# Designing a minibinder for the KefB RCK domain

The target is the C-terminal RCK domain of the putative K(+) efflux antiporter KefB from Alkalimonas amylolytica.

Target sequence: RGSADLLKTQQQEQLKAVLLAEGSPAIDQSLQMLDLAQYGIQLTELVRAHNRIEQPSLDMVLQENDVLVLFGSAEALEQASLVLTH

Starting binder sequence: SKAKELQDRAVDIILENTDLSPKLAAEIHVQFANELRKYTGKDLDDSVDEIMEKIKEEFEEEEEEFLEEFEEEVKEALEELKENQ

Predicted starting complex, target first:
Amino acid sequence: RGSADLLKTQQQEQLKAVLLAEGSPAIDQSLQMLDLAQYGIQLTELVRAHNRIEQPSLDMVLQENDVLVLFGSAEALEQASLVLTH
Amino acid sequence: SKAKELQDRAVDIILENTDLSPKLAAEIHVQFANELRKYTGKDLDDSVDEIMEKIKEEFEEEEEEFLEEFEEEVKEALEELKENQ
Repeated sequence: RGSADLLKTQQQEQLKAVLLAEGSPAIDQSLQMLDLAQYGIQLTELVRAHNRIEQPSLDMVLQENDVLVLFGSAEALEQASLVLTH
Repeated sequence: SKAKELQDRAVDIILENTDLSPKLAAEIHVQFANELRKYTGKDLDDSVDEIMEKIKEEFEEEEEEFLEEFEEEVKEALEELKENQ
């Protein structure tokens, strides 16, 4: 039963790309200030101008047109995406 | 792992194409990674065929020509990884 629970958790969690378009409240914020962990997600990568930045530092300041690659449950990702785009 | 190495090569192929918008490039990259996670522990040859079929269905309206070249390059990268065993 423990193994089945681990498999269900892995199957429920996924990656999602979120573009920081003009007007995003995350623009000019650092990853530390956003504190994405409070939404139950992890930032695994940042894509900026076709450059992949794995495990970006907490001091990194986000810019317009950054793409955040987030990892978490589908529900958590949907919530975070709304927060990051509004 | 071989899956991680294949993912890294796939991302390189995607990001080297400057004709893709950053958003579209990231979406293809993320979809590829998500599909690949479903095949952990399975034969990558069979998995790549299924993964590429799904990605083409999802993005064909946007970049049909790139996706055909992407599939060829991913399969070539997979063969290189198998030869380096």

All structures here are computed models, and the outcomes drawn from them are predictions rather than measurements.

## Trial 1: K23Y/V30L/N34I

On the binder's second helix, K23 rests on target L19, V30 covers target L15, K16, A17 and V69, and N34 hydrogen-bonds to the backbone of target L15. What happens when K23Y/V30L/N34I makes this face more hydrophobic?

Predicted binding is far weaker, and the starting design remains the parent sequence. No reliable bound arrangement emerges. Isoleucine cannot make asparagine's hydrogen bond, and added bulk may crowd the target's strands, but these effects cannot be separated.

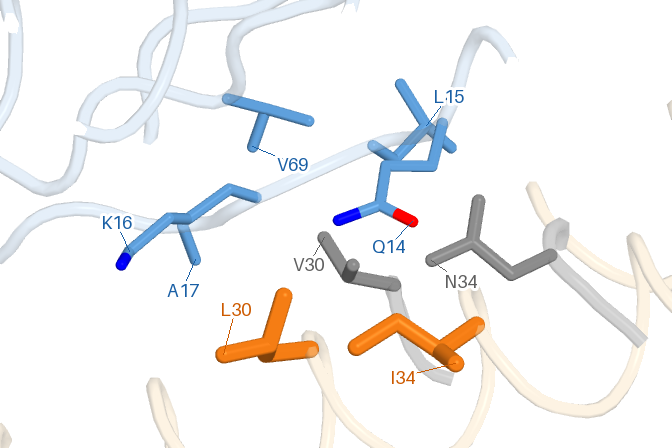
V30L and N34I beside target Q14, L15, K16, A17 and V69, with old side chains gray, new ones orange and target residues blue. Dashes in these pictures mark polar contacts in a single prediction; the text goes by what most predictions agree on, which may be fewer bonds.

## Trial 2: L20F

Binder L20, in a loop, only grazes target H50. How does an aromatic ring fare there?

The modelled interface improves, and L20F is carried forward. F20 makes a backbone hydrogen bond with target H50, while binder K23 and H29 gain packing against target V67 and E45, respectively. The ring may act indirectly, by adjusting how the loop and second helix sit.

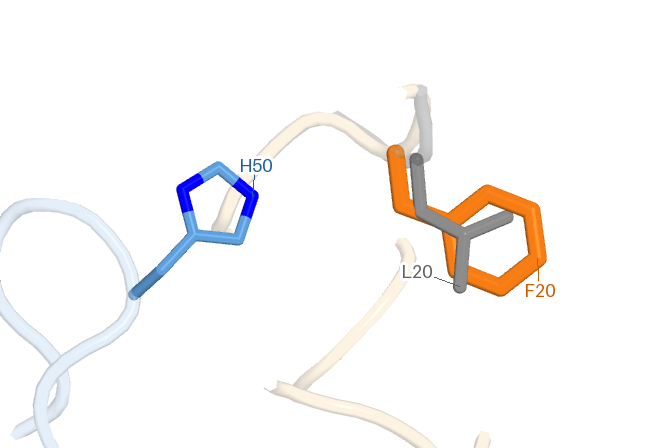
L20F beside target H50.

## Trial 3: V11Q/F20Q/N34Y

Binder V11, on the first helix, leans on target R52, while F20 and N34 hydrogen-bond to target H50 and L15. What follows from two glutamines and a tyrosine?

The calculation strongly disfavors the set, which is dropped. The binder cannot be placed with confidence, so no contacts explain the loss. Tyrosine may be too large for the asparagine's site, though either glutamine could contribute.

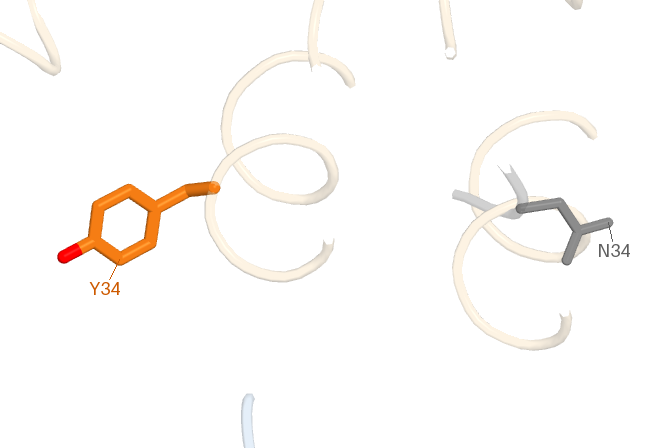
N34Y, with the old binder laid onto the new pose.

## Trial 4: F20L/H29R/L81I

Binder F20 bonds to target H50, H29 on the second helix hydrogen-bonds to target E45, and L81 has no lasting contact. How does F20L/H29R/L81I, which puts a positive charge near E45, compare?

Predicted binding is much weaker, so the parent sequence stands. R29 forms a salt bridge with target E45 but also approaches target R52, which loses its salt bridge to binder D8. L20 lets go of target H50. Repulsion from R52 and the lost loop contact may outweigh the new ion pair.

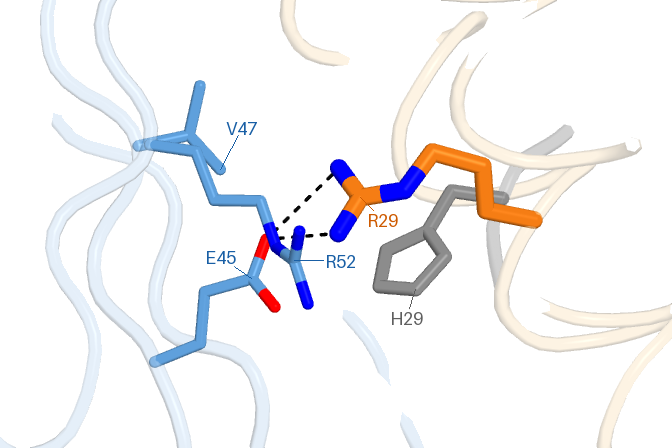
H29R with target E45, V47 and R52.

## Trial 5: V11A/K23E/E63L

Binder V11 touches target R52, K23 lies across target L19 and V67, and E63 on the fourth helix has no steady partner. What does V11A/K23E/E63L do?

It is slightly favored by the calculation, and all three substitutions are kept. A11 still meets target R52, E23 retains only L19, and binder P22 picks up target A49. Alanine appears sufficient at position 11, but the source of the small gain is unclear.

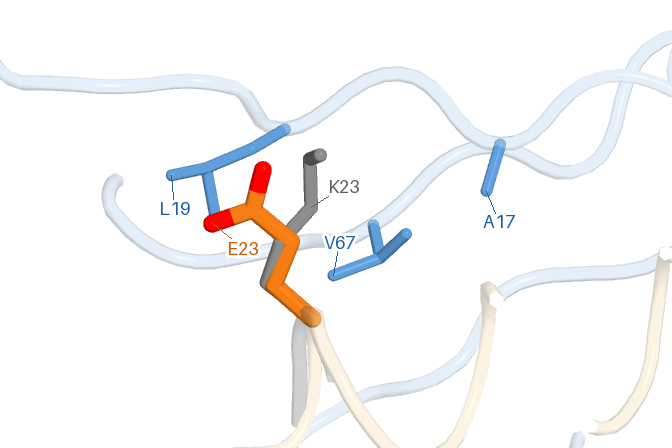
K23E with target A17, L19 and V67.

## Trial 6: L81I

Binder L81, on the fourth helix, makes no sustained contact with the target. Does isoleucine matter when introduced alone?

Predicted binding is about the same, and the substitution is not kept. I81 also stays out of the interface. This suggests that the loss in trial 4 comes from position 20, position 29 or both.

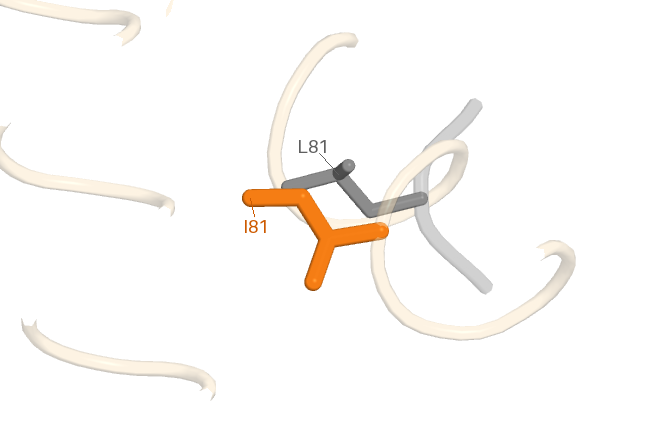
L81I, with no target residue near enough to draw.

## Trial 7: K4Q/D8W/H29D

On the binder's first helix, K4 and D8 form salt bridges with target E54 and R52, respectively, while binder H29 bonds to target E45. What comes of rearranging these charges with K4Q/D8W/H29D?

The modelled interface deteriorates sharply, and the set is discarded. W8 hydrogen-bonds with target R52 and E54, and binder D12 pairs with R52, but Q4 loses contact and D29 sits near the negative target E45. That repulsion and the loss of the original salt bridges are plausible causes.

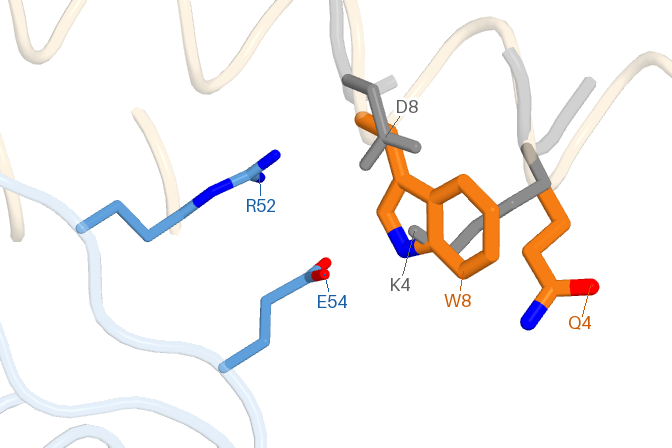
D8W and K4Q beside target R52 and E54.

## Trial 8: F20L/H29F/S47A

Binder F20 now only brushes target H50, H29 still hydrogen-bonds to target E45, and S47 on the third helix has no regular contact. What is the effect of F20L/H29F/S47A?

Predicted binding is slightly stronger, making this the parent sequence. F29 lightly touches target L15, E45 and V69, and L20 stays near H50. Binder L15 gains packing against target E45 and V47, although binder K4 loses its salt bridge. An uncharged ring may suit this partly hydrophobic patch, and the histidine's hydrogen bond appears dispensable.

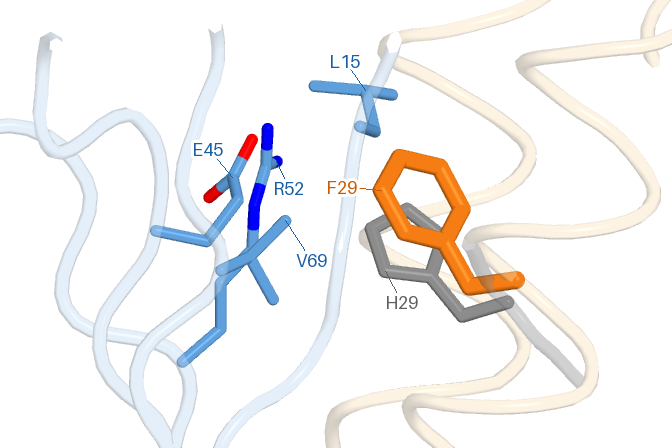
H29F among target L15, E45, R52 and V69.

## Trial 9: N17H/A26M/V30M

In the binder's loop, N17 shares a backbone-to-backbone hydrogen bond with target H50. Binder A26 skims target A17, V67 and V69, and V30 sits on target L15, K16 and A17. How do a histidine and two methionines fit?

They are heavily disfavored by the calculation and left behind. M26 reaches target V47 and V67, and M30 adds V69, but H17 loses H50. The longer side chains may prop the helix away from the target, or the loop bond may matter more than the added packing.

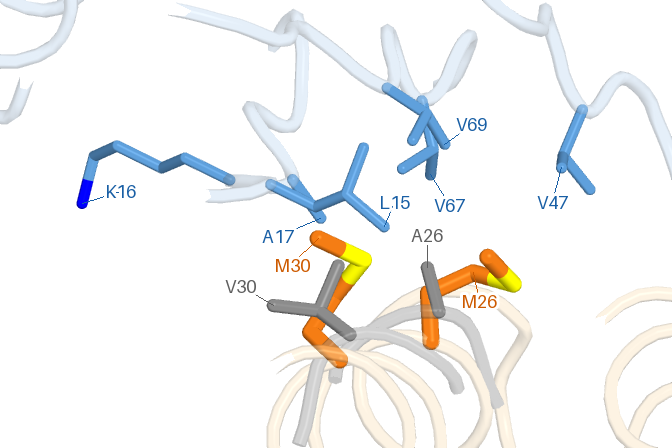
V30M and A26M with target L15, K16, A17, V47, V67 and V69.

## Trial 10: L15K/E16Y/A25G

Binder L15, on the first helix, nestles against target E45, V47 and R52. Binder E16 lightly meets target H50, N51 and R52, while A25 has no steady contact. Where does L15K/E16Y/A25G lead?

Predicted binding becomes far weaker, and the parent sequence is retained. K15 merely grazes target H50, Y16 and G25 engage nothing, and binder D8 loses its bridge to target R52. Lysine probably replaces leucine's packing poorly, and glycine may loosen the second helix.

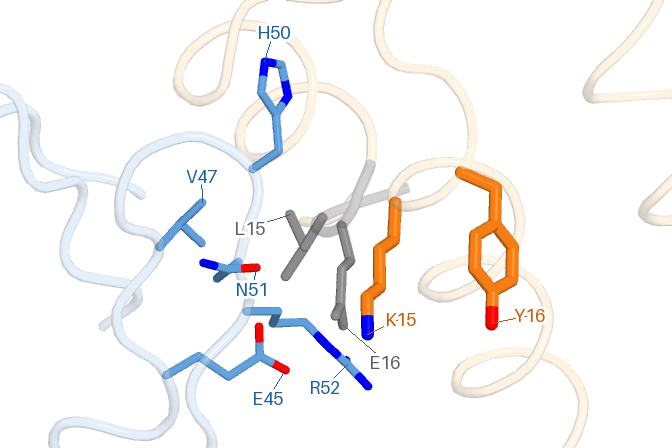
L15K and E16Y with target E45, V47, H50, N51 and R52.

## Trial 11: L15K/E16Y/E83K

Binder L15 and E16 start from the same contacts around target R52. What if L15K/E16Y comes instead with E83K, at a fourth-helix position outside the interface?

Again the calculation strongly disfavors the set, and it is dropped. The model finds no dependable placement. Since A25 is intact here, suspicion falls on the shared pair of substitutions.

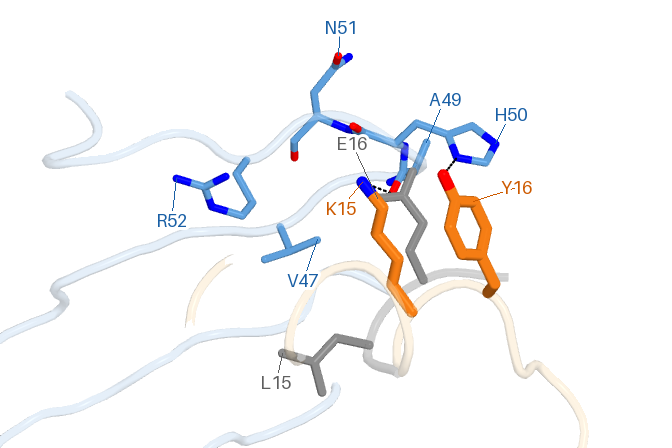
L15K and E16Y near target V47, A49, H50, N51 and R52, with the old binder laid onto the new pose.

## Trial 12: A11Q/S21K/E23I

Binder A11 rests on target R52, loop residue S21 brushes target H50, and E23 touches target L19. How does the complex respond to A11Q/S21K/E23I?

The modelled interface deteriorates greatly, so nothing is kept. Q11 hydrogen-bonds to target E45 and R52, I23 spreads over target A17, L19 and V67, and K21 remains marginal. However, binder D8 loses its bridge to target R52, and binder L15 leaves target E45. Glutamine may be competing with its neighbors for the same partners.

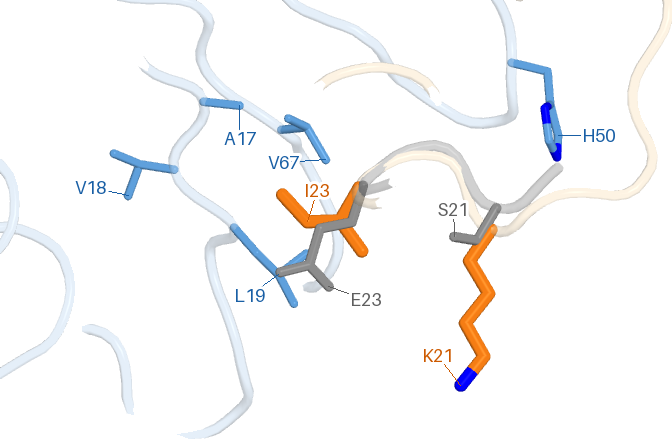
E23I and S21K with target A17, V18, L19, H50 and V67.

## Trial 13: T40P

Binder T40 lies in a loop with no persistent target contact. Does proline's constrained backbone make a difference?

Predicted binding is essentially unchanged, and the parent sequence keeps threonine. P40 makes no steady contact either, and the loop presumably accommodates it.

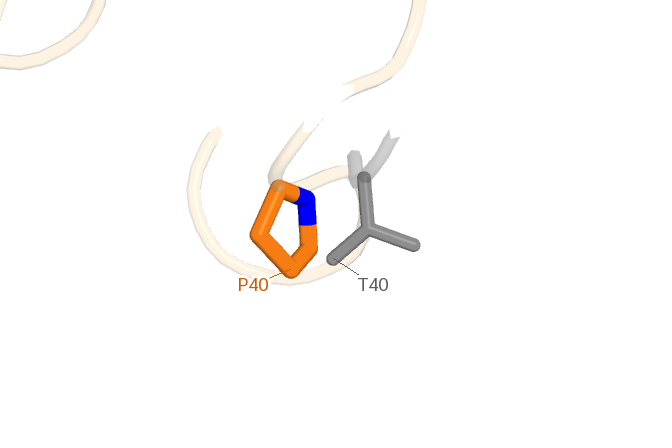
T40P, with no target residue near enough to draw.

## Trial 14: E23K/F29R/E68D

Binder E23 touches target L19, F29 skims target L15, E45 and V69, and E68 on the fourth helix is outside the interface. What does E23K/F29R/E68D bring?

It brings much weaker predicted binding and is set aside. K23 keeps target L19. As in trial 4, R29 pairs with target E45 but lies near R52, and the bridge from binder D8 disappears. Binder L15 also loses target E45 and V47. The repeated pattern points to arginine as the likely cause.

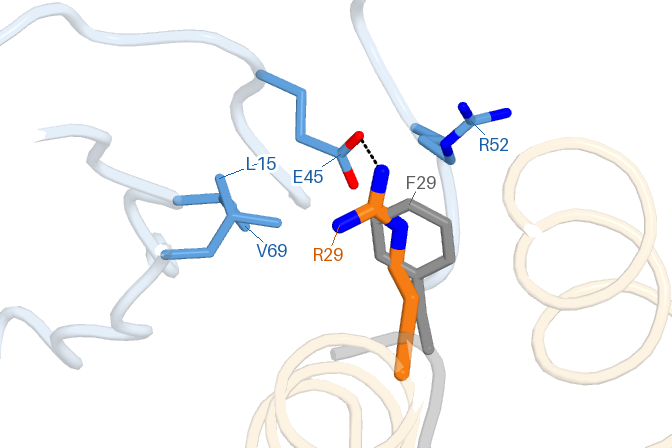
F29R among target L15, E45, R52 and V69.

## Trial 15: E16S/E23F/N34L

Binder E16 grazes target H50, N51 and R52, and E23 meets target L19. Binder N34 lies against target Q14 and L15, bonding to the latter's backbone. How does E16S/E23F/N34L fare?

The calculation slightly disfavors it, leaving the parent sequence in place. F23 covers target A17, V18, L19 and V67, while S16 only brushes H50. L34 keeps the packing without the hydrogen bond, and binder R37 pairs with target E13. The new contacts may nearly offset the lost bond.

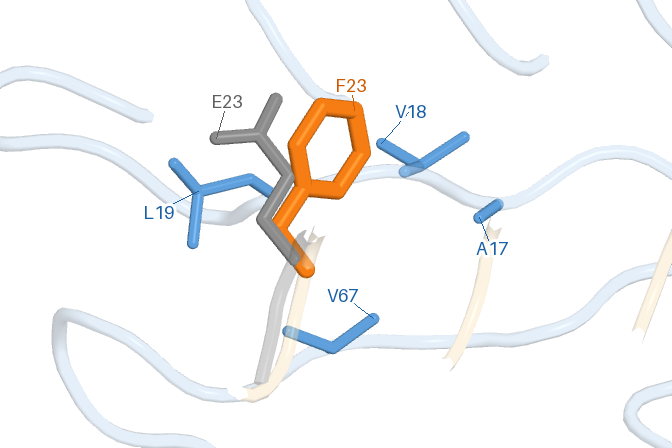
E23F with target A17, V18, L19 and V67.

## Trial 16: Q31N/D46E/E68D

Binder Q31, D46 and E68, on the second, third and fourth helices, have no stable target contacts. What results from the conservative set Q31N/D46E/E68D?

The modelled interface improves slightly, and all three are carried forward. None of the new residues engages the target, so the contacts do not explain the gain.

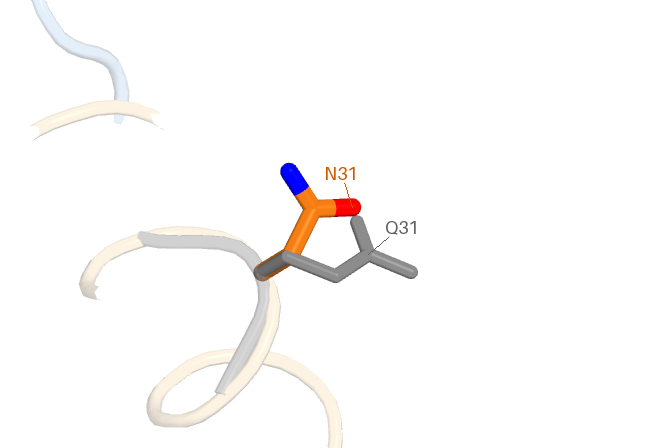
Q31N, with no target residue near enough to draw.

## Trial 17: A11V/L15K/E16Y

Binder A11 touches target R52, and L15 lies against target E45, V47 and R52. Binder E16 now fits along target H50, N51 and R52, hydrogen-bonding to the R52 backbone. What happens when L15K/E16Y is combined with A11V?

Predicted binding is far weaker, and the set is rejected. V11 keeps its contact, but Y16 disengages and K15 brings positive charge beside target R52, which loses its bridges to binder D8 and D12. L15K/E16Y is now disfavored in three combinations, though neither substitution is tested without the other.

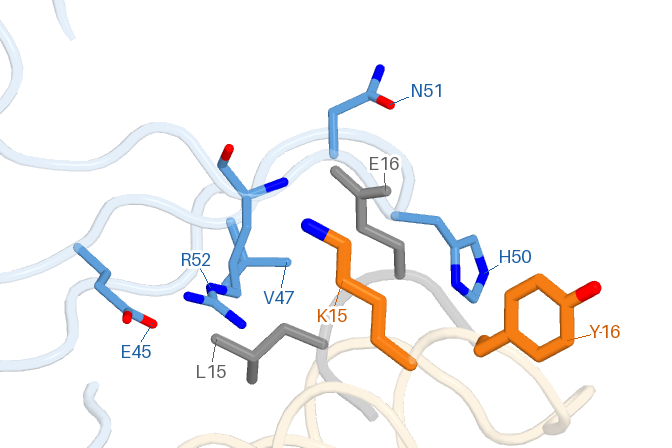
L15K and E16Y beside target E45, V47, H50, N51 and R52.

## What this target wants from a binder

The best design comes from trial 16, with predicted binding far stronger than at the start and a confidently modelled interface. It carries V11A/K23E/H29F/Q31N/D46E/S47A/E63L/E68D, position 20 having returned to leucine.

Final binder sequence: SKAKELQDRAADIILENTDLSPELAAEIFVNFANELRKYTGKDLDEAVDEIMEKIKEEFEEELEEFLDEFEEEVKEALEELKENQ

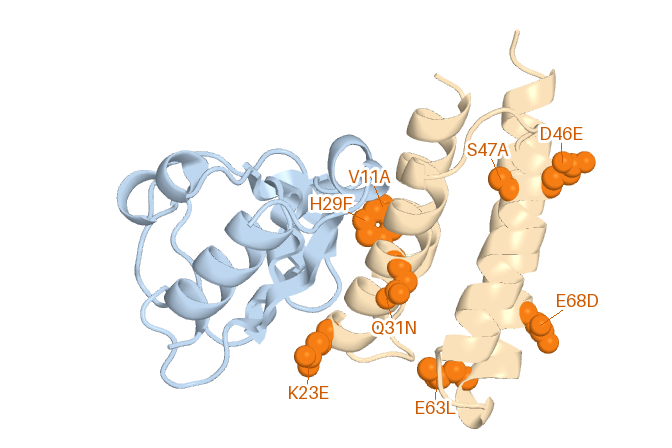
The final complex, with the target pale blue, the binder pale orange and side chains that differ from the start as orange spheres.

The predictions favor a first helix organized around target R52: acidic side chains at binder positions 8 and 12 for salt bridges, a small nonpolar one at 11, and leucine at 15, which also reaches target E45 and V47. Just beyond, binder E16, N17, T18 and P22 hold the target's H50 loop through packing and hydrogen bonds involving the backbone.

Along the second helix, which faces the target's strands, they favor alanine at 26, an uncharged ring at 29 and valine at 30. Asparagine at 34 bonds to the backbone of target L15, and binder R37 lies on target F71. Position 23 touches target L19 with either glutamate or lysine.

The calculation disfavors sets that place either charge at 29, glutamine at 11, lysine and tyrosine at 15 and 16, or bulkier side chains at 26 and 30. These warnings are inferences from grouped substitutions. Several such sets gain contacts while disturbing those around target R52 and H50, so the predictions favor preserving that network over adding contacts at its expense.